# Fitting a nanobody to a strand and a charged loop

A site that combines an exposed strand with charged loops poses a double chemical problem: a binder must satisfy backbone hydrogen bonds while fitting its side chains among both oily and charged neighbors. Here that site belongs to a putative Se/S carrier protein-like domain-containing protein, and the binder is a nanobody. All structures and binding effects described are computed predictions, not measurements.

Target sequence: MTAGVKSSGTEHYDWLISFASVHQAIKAEKILVQAGIKVTAMPTPREIDISCGQCLLIAAGDEAAAFKLFAAGQVRWAKLYRRTLAQGPGGPVKIYERVSENTQL

Starting nanobody: DVQLVESGGGLVQPGGSLRLSCVASGFTVSDTTIGWVRQAPGKGLEWVSEISTGGTTRYADSVKGRFAISRDNAKNTLYLQMNRLKPEDTAVYYCARGEDSGRTFFYAGQGTQVTVSS

The predicted pose of the binder on its target:
């Protein structure tokens, strides 16, 4: 799902957030939905972690509000990735950059 | 804990060559697709090259014939040989781990700067 992906002259991106557990991802998703922030749940991509975790996607620009809510709700998020589309062989590829890691886990 | 440490960049004249290295830890380079992405100043990320678990190499059209990707499994290291460098190749180069299909890549290193300028 690419809803809410911010466009620039050379780059489209959104944010992928991982969590300490599936339980925390569910808690986070509920908090975001209740605040009216669009969120998409997805399985954690294998190249990130093999845990049976769930990640959340949020649009570029929503990260400040989302993390403020996570702090207030004591959500134990783990890592924040910027997800970018780029051209690869046979079409678009997704490129993940780890931007942040929660040291309070 | 996955780490990717890039090195080998520098300043080079057009037509010159450089070899980039990426030392990996926390995973085995031969167990995954691994490759290179780059970001030129003020530009978005561009996929450059990859080598699959089976050894198949692929390249972006802009570098095909000039760049060669390889790996040394004993050293857990990925290489990018860059020949006939052009000013357009100026970028920070990142080593990126991918899924077997080559549709998703992850990078976390600081990258290595390549500057091609006369």
């Amino acid at each position: 799902m690419t809803a809410g992906v911010k466009s620039s002259g050379t780059e489209h991106y959104d944010w992928l957030i991982s969590f300490a557990s599936v339980h925390q991802a569910i808690k986070a998703e509920k908090i975001l939905v209740q605040a009216g922030i669009k969120v998409t749940a997805m399985p954690t991509p294998r190249e990130i972690d093999i845990s049976c975790g769930q990640c959340l996607l949020i649009a570029a620009g929503d990260e400040a509000a989302a993390f403020k809510l996570f702090a207030a709700g004591q959500v134990r998020w783990a890592k924040l990735y910027r997800r970018t589309l780029a051209q690869g062989p046979g079409g678009p590829v997704k490129i993940y950059e780890r931007v942040s890691e929660n040291t309070q886990l | 804990d996955v780490q990717l440490v890039e090195s080998g960049g520098g300043l080079v004249q057009p037509g010159g060559s450089l070899r980039l290295s990426c030392v990996a830890s926390g995973f085995t380079v031969s167990d995954t697709t691994i490759g290179w992405v780059r970001q030129a100043p003020g530009k978005g990320l561009e996929w450059v090259s990859e080598i699959s678990t089976g050894g198949t190499t692929r390249y972006a059209d802009s570098v095909k014939g000039r760049f060669a990707i390889s790996r040394d499994n004993a050293k857990n290291t990925l290489y990018l040989q860059m020949n006939r460098l052009k000013p357009e190749d100026t970028a920070v180069y990142y080593c990126a781990r991918g899924e077997d299909s080559g549709r998703t890549f992850f990078y976390a290193g600081q990258g290595t700067q390549v500057t091609v300028s006369s």

Numbering is sequential along each chain and follows no antibody scheme. Residues belong to the binder unless marked as the target's. Each step mutates the parent sequence, meaning the best design so far. At the start, Arg103, Phe105 and Tyr107 pair their backbone with the target strand at Lys94 and Tyr96.

## The paired strands

Problem 1. Glu99 lies against the like-charged target Glu47, and Phe105 touches target Val93. What do Glu99Asp and Phe105Tyr do?

Solution. The pair is predicted to be neutral, so the parent sequence stays. Tyr105 also reaches target Ile95, but the backbone pairing and the like charges persist, which probably explains why little changes.

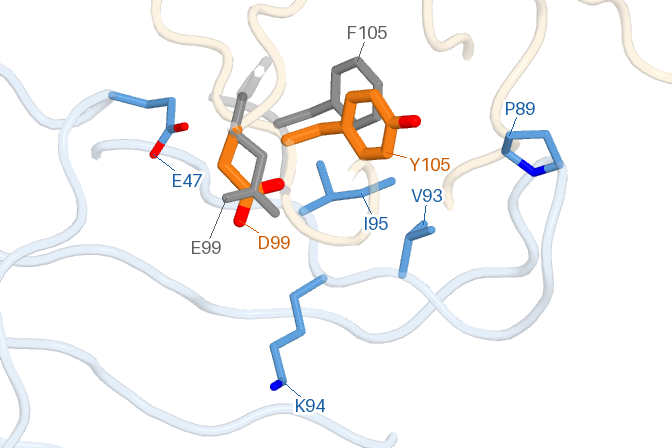
Phe105Tyr and Glu99Asp near target Glu47, Val93 and Ile95, with old side chains gray, new ones orange and target residues blue. These views use one predicted model apiece and draw its polar contacts as dashes; the discussion ignores those that don't recur across predictions.

Problem 2. Arg58 touches target Pro89, Arg103 and Phe105 pair with the strand, and Phe106 meets target Tyr81, Tyr96 and Arg98. How do Arg58Phe, Arg103Met, Phe105Ile and Phe106Val fare?

Solution. Predicted binding is weaker. The variant cannot be placed reliably, so blaming the two lost strand rings is only a guess.

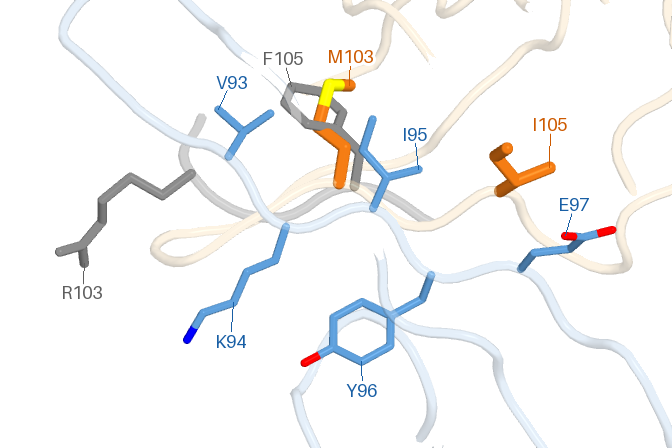
Phe105Ile and Arg103Met, laid onto the earlier pose, beside target Val93 to Glu97.

Problem 3. Gly102 grazes target Val93, and Thr104 contacts target Glu47 and Tyr96. What follows from Gly102Glu and Thr104Glu, with Arg58Glu and Arg103Ala?

Solution. The set is predicted to be strongly deleterious, and no dependable arrangement emerges. The large shift toward negative charge may contribute.

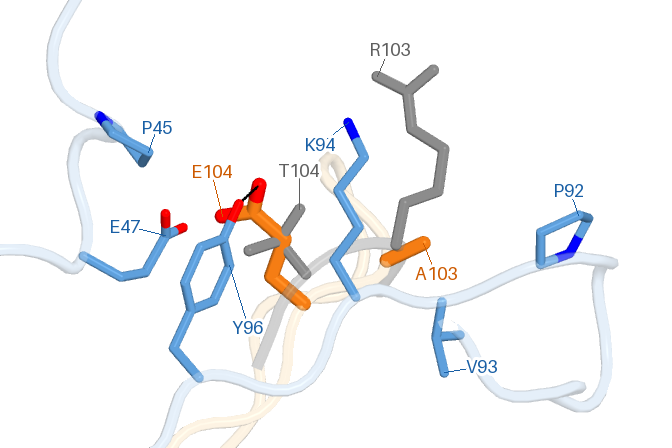
Thr104Glu and Arg103Ala near target Glu47, Lys94 and Tyr96.

Problem 4. Gly102Tyr, Thr104Tyr, Phe105Asp and Phe106Trp alter the same stretch facing target Val93 and Tyr96. Does this help?

Solution. Predicted binding is much weaker, with no trustworthy placement. Three bulkier side chains might crowd the strand.

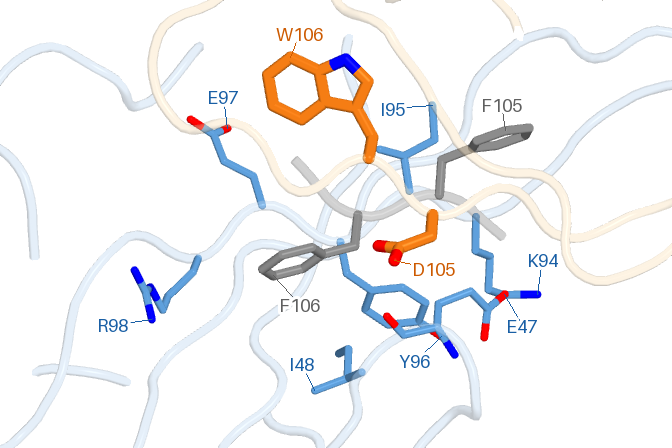
Phe106Trp and Phe105Asp near target Ile48, Ile95 and Tyr96.

Problem 5. Tyr107 lies along target Ile95, Tyr96 and Glu97, hydrogen bonding to the glutamate, while Ile34 has no steady contact. What happens with Ile34Thr, Arg58Lys, Thr104Ile and Tyr107Arg?

Solution. Predicted binding is stronger, and all four mutations enter the parent sequence. Arg107 keeps the backbone bond to target Tyr96 and forms a salt bridge with target Glu97. Lys58 still touches target Pro89, and Ile104 rests on target Tyr96. The new charge pair is a plausible cause, though this step does not isolate it.

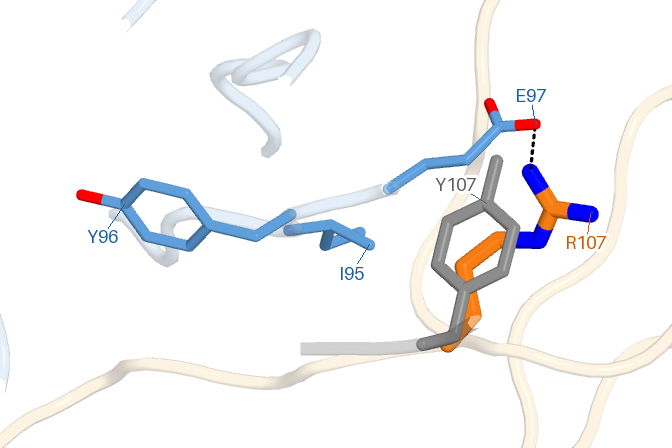
Tyr107Arg beside target Ile95, Tyr96 and Glu97.

## Between the target's Glu47 loop and its strand

Problem 6. Asp100 has no steady partner, and Ile104 touches target Tyr96. How do Asp100Ser and Ile104Asp compare?

Solution. They are predicted to be highly beneficial, and both are carried forward. Ser100 hydrogen bonds to target Glu47, including through the backbone. Asp104 bonds to the backbone of target Lys94 and lies against target Lys94 and Tyr96, while Arg103 loses its backbone bond. A neutral hydroxyl probably suits the target's glutamate better than an acid does, and a short carboxylate can accept a backbone hydrogen bond. Either mutation could dominate.

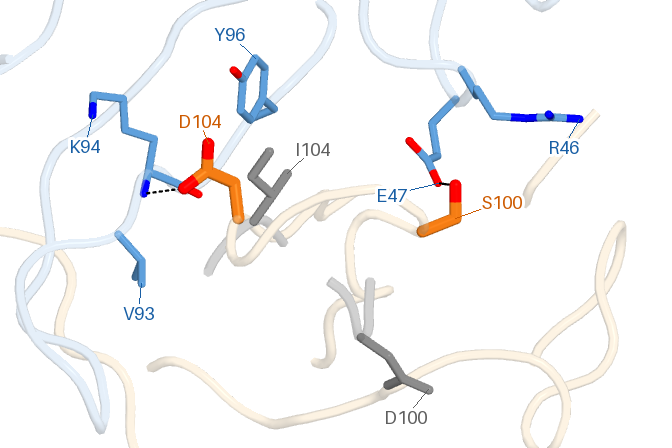
Ile104Asp and Asp100Ser near target Glu47, Lys94 and Tyr96.

Problem 7. Ser101 skims target Arg46, Gly102 has no steady contact, and Asp104 and Arg107 hold target Lys94 and Glu97. What about Ser101Gly, Gly102Glu, Asp104Thr and Arg107Tyr?

Solution. Much weaker binding is predicted. Thr104 lacks the bond to target Lys94, Tyr107 trades the salt bridge for a hydrogen bond, and Ser100 releases target Glu47. These losses apparently outweigh the restored Arg103 backbone bond.

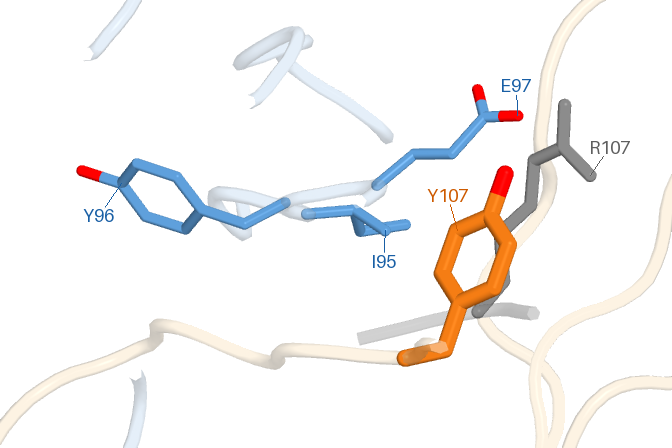
Arg107Tyr beside target Ile95, Tyr96 and Glu97.

Problem 8. Thr34 has no steady partner, whereas Ser100, Asp104 and Arg107 bond to target Glu47, Lys94 and Glu97. What do the reversions Thr34Ile, Ser100Asp, Asp104Thr and Arg107Tyr bring?

Solution. Together they are predicted to be strongly deleterious. The binder shifts, and the salt bridge and the bonds from positions 100 and 104 vanish, suggesting that these polar links help seat the loop.

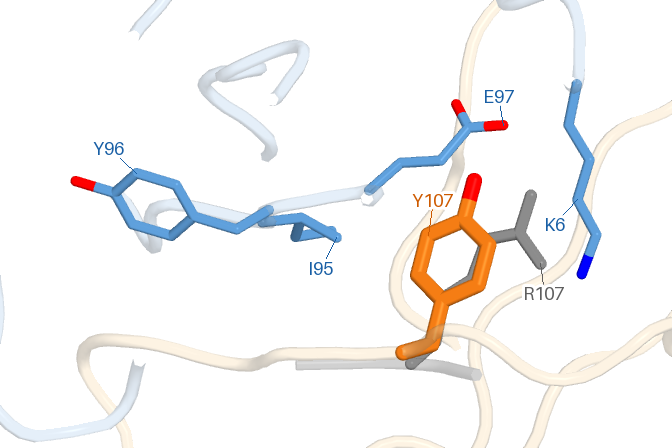
Arg107Tyr with target Lys6, Ile95, Tyr96 and Glu97.

Problem 9. Arg103 now touches target Val93, and Arg107 reaches across target Ile95 to Glu97. How do Arg103Leu and Arg107Val perform?

Solution. Predicted binding is weaker. Both new residues make backbone bonds to the strand, but Val107 loses the packing and salt bridge, and Ser100 leaves target Glu47. Backbone pairing alone seems unable to compensate.

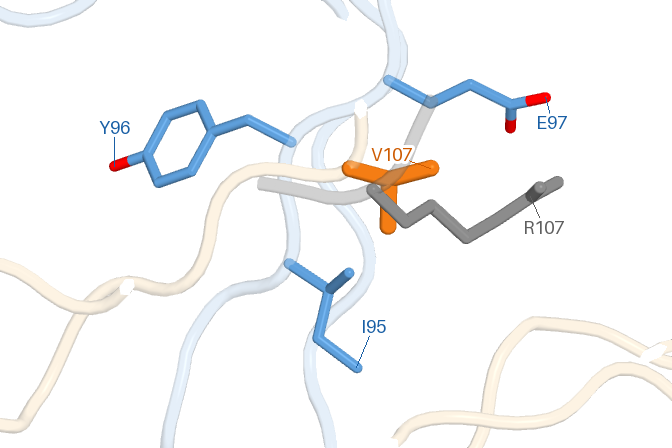
Arg107Val beside target Ile95, Tyr96 and Glu97.

Problem 10. Thr32Ser and Thr34Val change residues without steady contacts, while Asp104Thr and Arg107Tyr change the partners of target Lys94 and Glu97. What is the net effect?

Solution. The variant's predicted binding is far weaker. Tyr107 adds a backbone bond to target Arg98, but this apparently cannot replace the salt bridge and the bonds from Ser100 and Asp104.

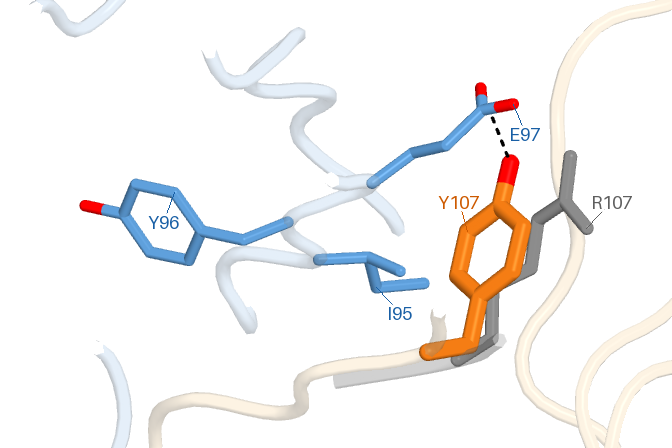
Arg107Tyr with target Ile95, Tyr96 and Glu97.

## Around target Pro45 and Tyr96

Problem 11. Phe106 nestles among target Pro45, Glu47, Ile48, Tyr81 and Tyr96, while Glu50 and Ser101 only brush the target. What results from Glu50Val, Ser101Phe, Asp104Thr and Phe106His?

Solution. The combination is predicted to be severely deleterious, and its position on the target is uncertain. Polar histidine may suit this largely nonpolar patch poorly, but Asp104 is lost too.

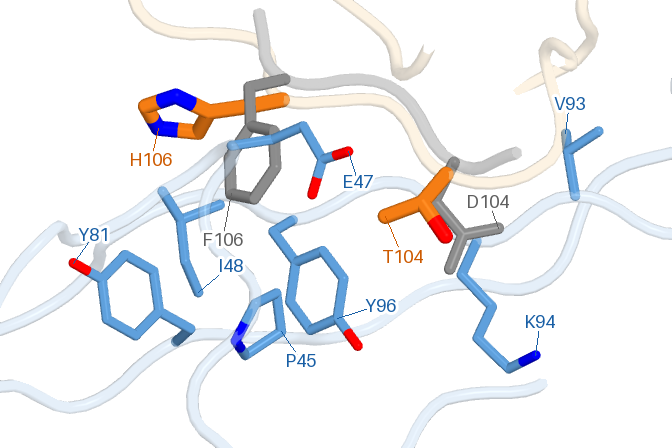
Phe106His and Asp104Thr near target Ile48, Tyr81, Lys94 and Tyr96.

Problem 12. Glu99 sits near target Glu47, Lys58 touches target Pro89, and Val29 and Ser52 lack steady contacts. What do Val29Phe, Ser52Asn, Lys58Arg and Glu99Lys do?

Solution. Stronger binding is predicted, and all four join the parent sequence. Lys99 lies against target Pro45 and Tyr96, Arg58 keeps the proline contact, and Asp1 gains a salt bridge with target Arg98. Phe29 and Asn52 have no steady partners, so relief of repulsion and new packing at position 99 offer the likeliest, though unproven, explanation.

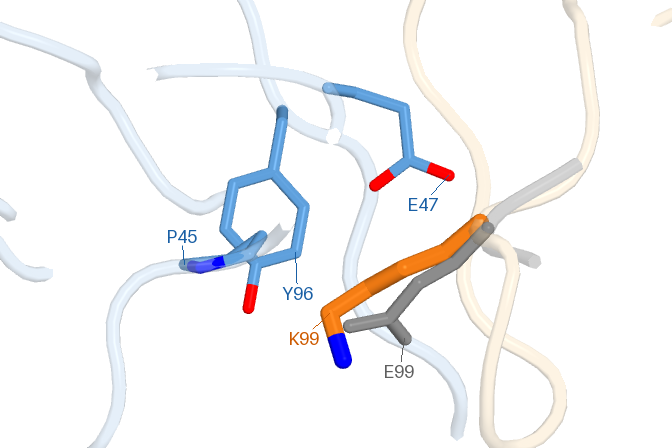
Glu99Lys near target Pro45, Glu47 and Tyr96.

Problem 13. Lys99 contacts target Pro45 and Tyr96, and Ser100 bonds to target Glu47. How do Lys99Glu and Ser100Asp fare?

Solution. Predicted binding is much weaker. Glu99 again puts negative charge near target Glu47, and Asp100 makes no steady contact, consistent with this target loop repelling acids.

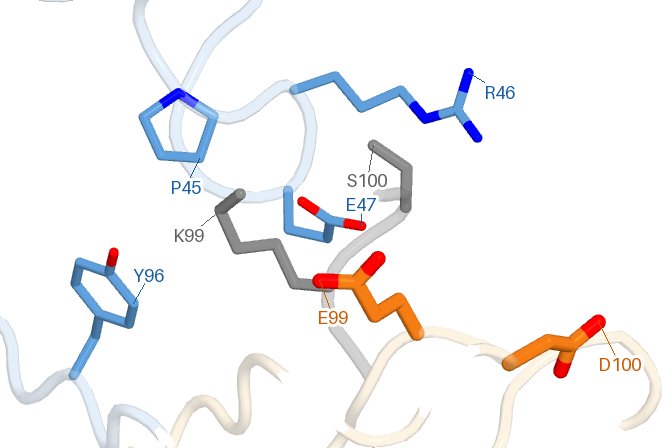
Lys99Glu and Ser100Asp near target Pro45, Arg46 and Glu47.

Problem 14. Lys99 touches target Pro45 and Tyr96, and Phe106 meets target Glu47, Ile48, Tyr81 and Tyr96. What changes with Lys99Arg and Phe106Leu?

Solution. The pair is predicted to be deleterious. Arg99 moves onto target Glu47, Leu106 keeps only target Ile48 and Tyr96, and Ser100 loses its bonds. Shape seems to matter even when charge and oiliness are preserved.

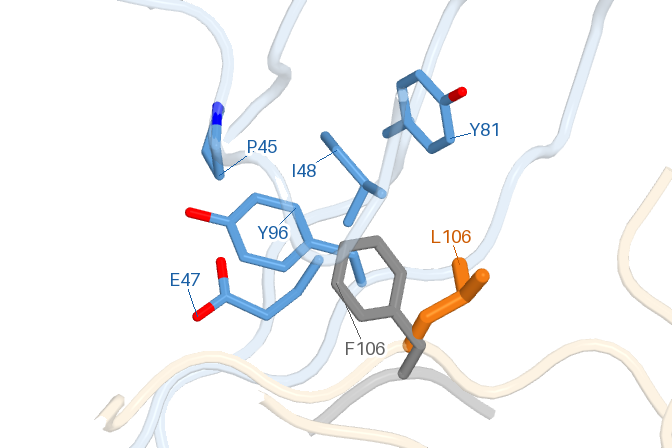
Phe106Leu among target Ile48, Tyr81 and Tyr96.

## Side chains along the strand

Problem 15. Phe29 has no steady contact, and Arg107 pairs with target Glu97. What follows from Phe29Val and Arg107Tyr?

Solution. Far weaker binding is predicted. Tyr107 hydrogen bonds to target Glu97 but cannot form a salt bridge, and Lys99 leaves target Pro45 and Tyr96. Because Val29 also lacks a steady contact, this is the clearest hint that Arg107 itself matters.

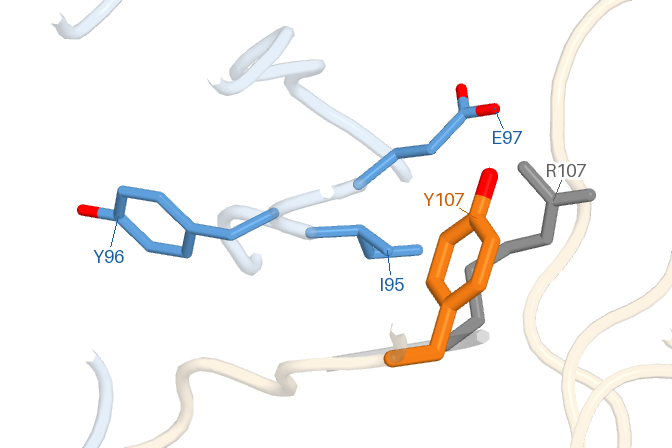
Arg107Tyr next to target Ile95, Tyr96 and Glu97.

Problem 16. Arg58 touches target Pro89, Gly98 grazes target Glu47, and Asp104 and Phe106 both contact target Tyr96. What about Arg58Lys, Gly98Pro, Asp104Gly and Phe106Tyr?

Solution. This set is predicted to be strongly deleterious. Proline and glycine could alter the loop's shape, but there is no reliable structure to check.

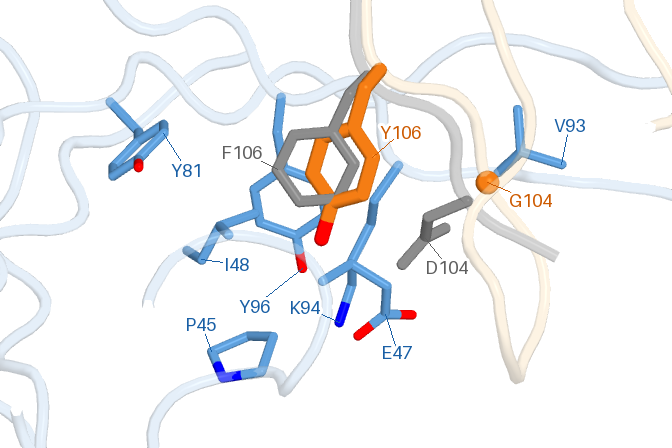
Phe106Tyr and Asp104Gly near target Ile48, Tyr81, Lys94 and Tyr96.

Problem 17. Glu50 and Arg58 border target Pro89, Lys99 touches target Pro45, and Asp104 bonds to target Lys94. How do Glu50Phe, Arg58Trp, Lys99Asn and Asp104Val compare?

Solution. Predicted binding is much weaker. Both new rings rest on target Pro89, while Asn99 and Val104 touch target Glu47. The added packing apparently cannot repay losing the Asp104 bond, the Asp1 salt bridge and the Ser100 backbone bond.

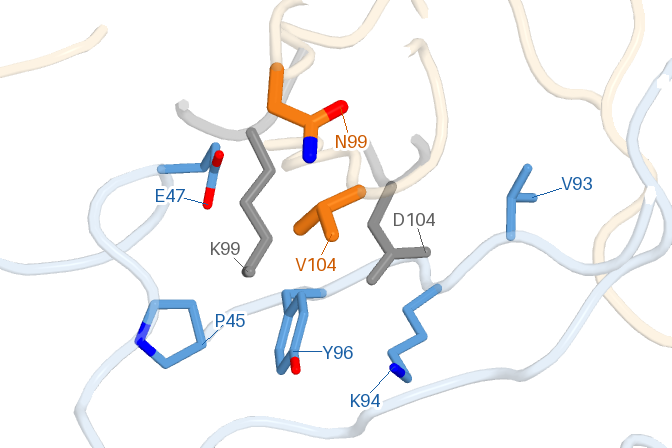
Asp104Val and Lys99Asn near target Pro45, Glu47, Lys94 and Tyr96.

Problem 18. Residues 104 to 107 run along target Lys94 to Glu97. What do Asp104Trp, Phe105Tyr, Phe106Tyr and Arg107His do?

Solution. They are predicted to be highly deleterious, leaving no dependable placement. Phe105Tyr is tolerated in step 1, so suspicion falls mainly on the other three.

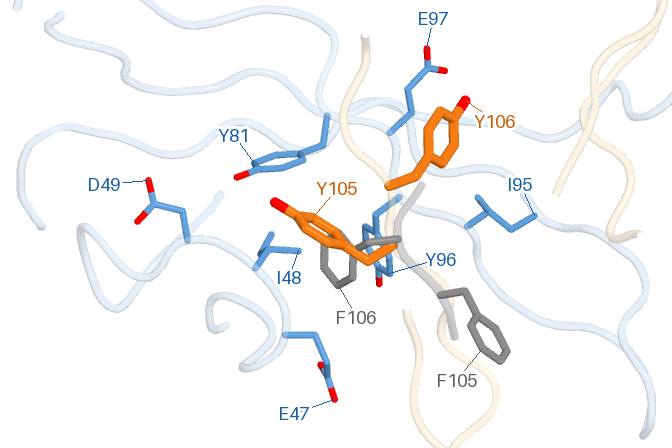
Phe106Tyr and Phe105Tyr near target Ile48, Tyr81, Ile95 and Tyr96.

## The whole interface

The best design comes from step 12, with predicted binding far stronger than the start's and a confidently modelled interface. It carries Val29Phe, Ile34Thr, Ser52Asn, Glu99Lys, Asp100Ser, Thr104Asp and Tyr107Arg.

Final sequence: DVQLVESGGGLVQPGGSLRLSCVASGFTFSDTTTGWVRQAPGKGLEWVSEINTGGTTRYADSVKGRFAISRDNAKNTLYLQMNRLKPEDTAVYYCARGKSSGRDFFRAGQGTQVTVSS

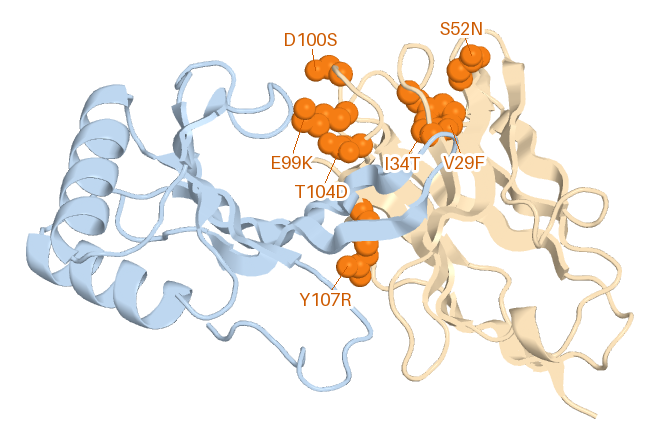
The final complex, with the target pale blue, the binder pale orange and side chains that differ from the start as orange spheres.

The predictions favor a binder that pairs the backbone of positions 105 and 107 with target Lys94 and Tyr96, then reinforces that pairing with side chains. They favor arginine at 107 opposite target Glu97, a short acid at 104 for the backbone of target Lys94, and phenylalanine at 106 against target Ile48, Tyr81 and Tyr96. Near target Pro45 and Glu47, they prefer lysine at 99 and a small hydroxyl at 100. Leu45, Trp47 and Arg58 supply the surrounding packing.

The same predictions argue against acids at 99 and 100, uncharged replacements for Arg107, and giving up Asp104 or Phe106. Since every step combines mutations, these preferences are inferred from recurring patterns, and the contacts establish no role for positions 29, 34 and 52.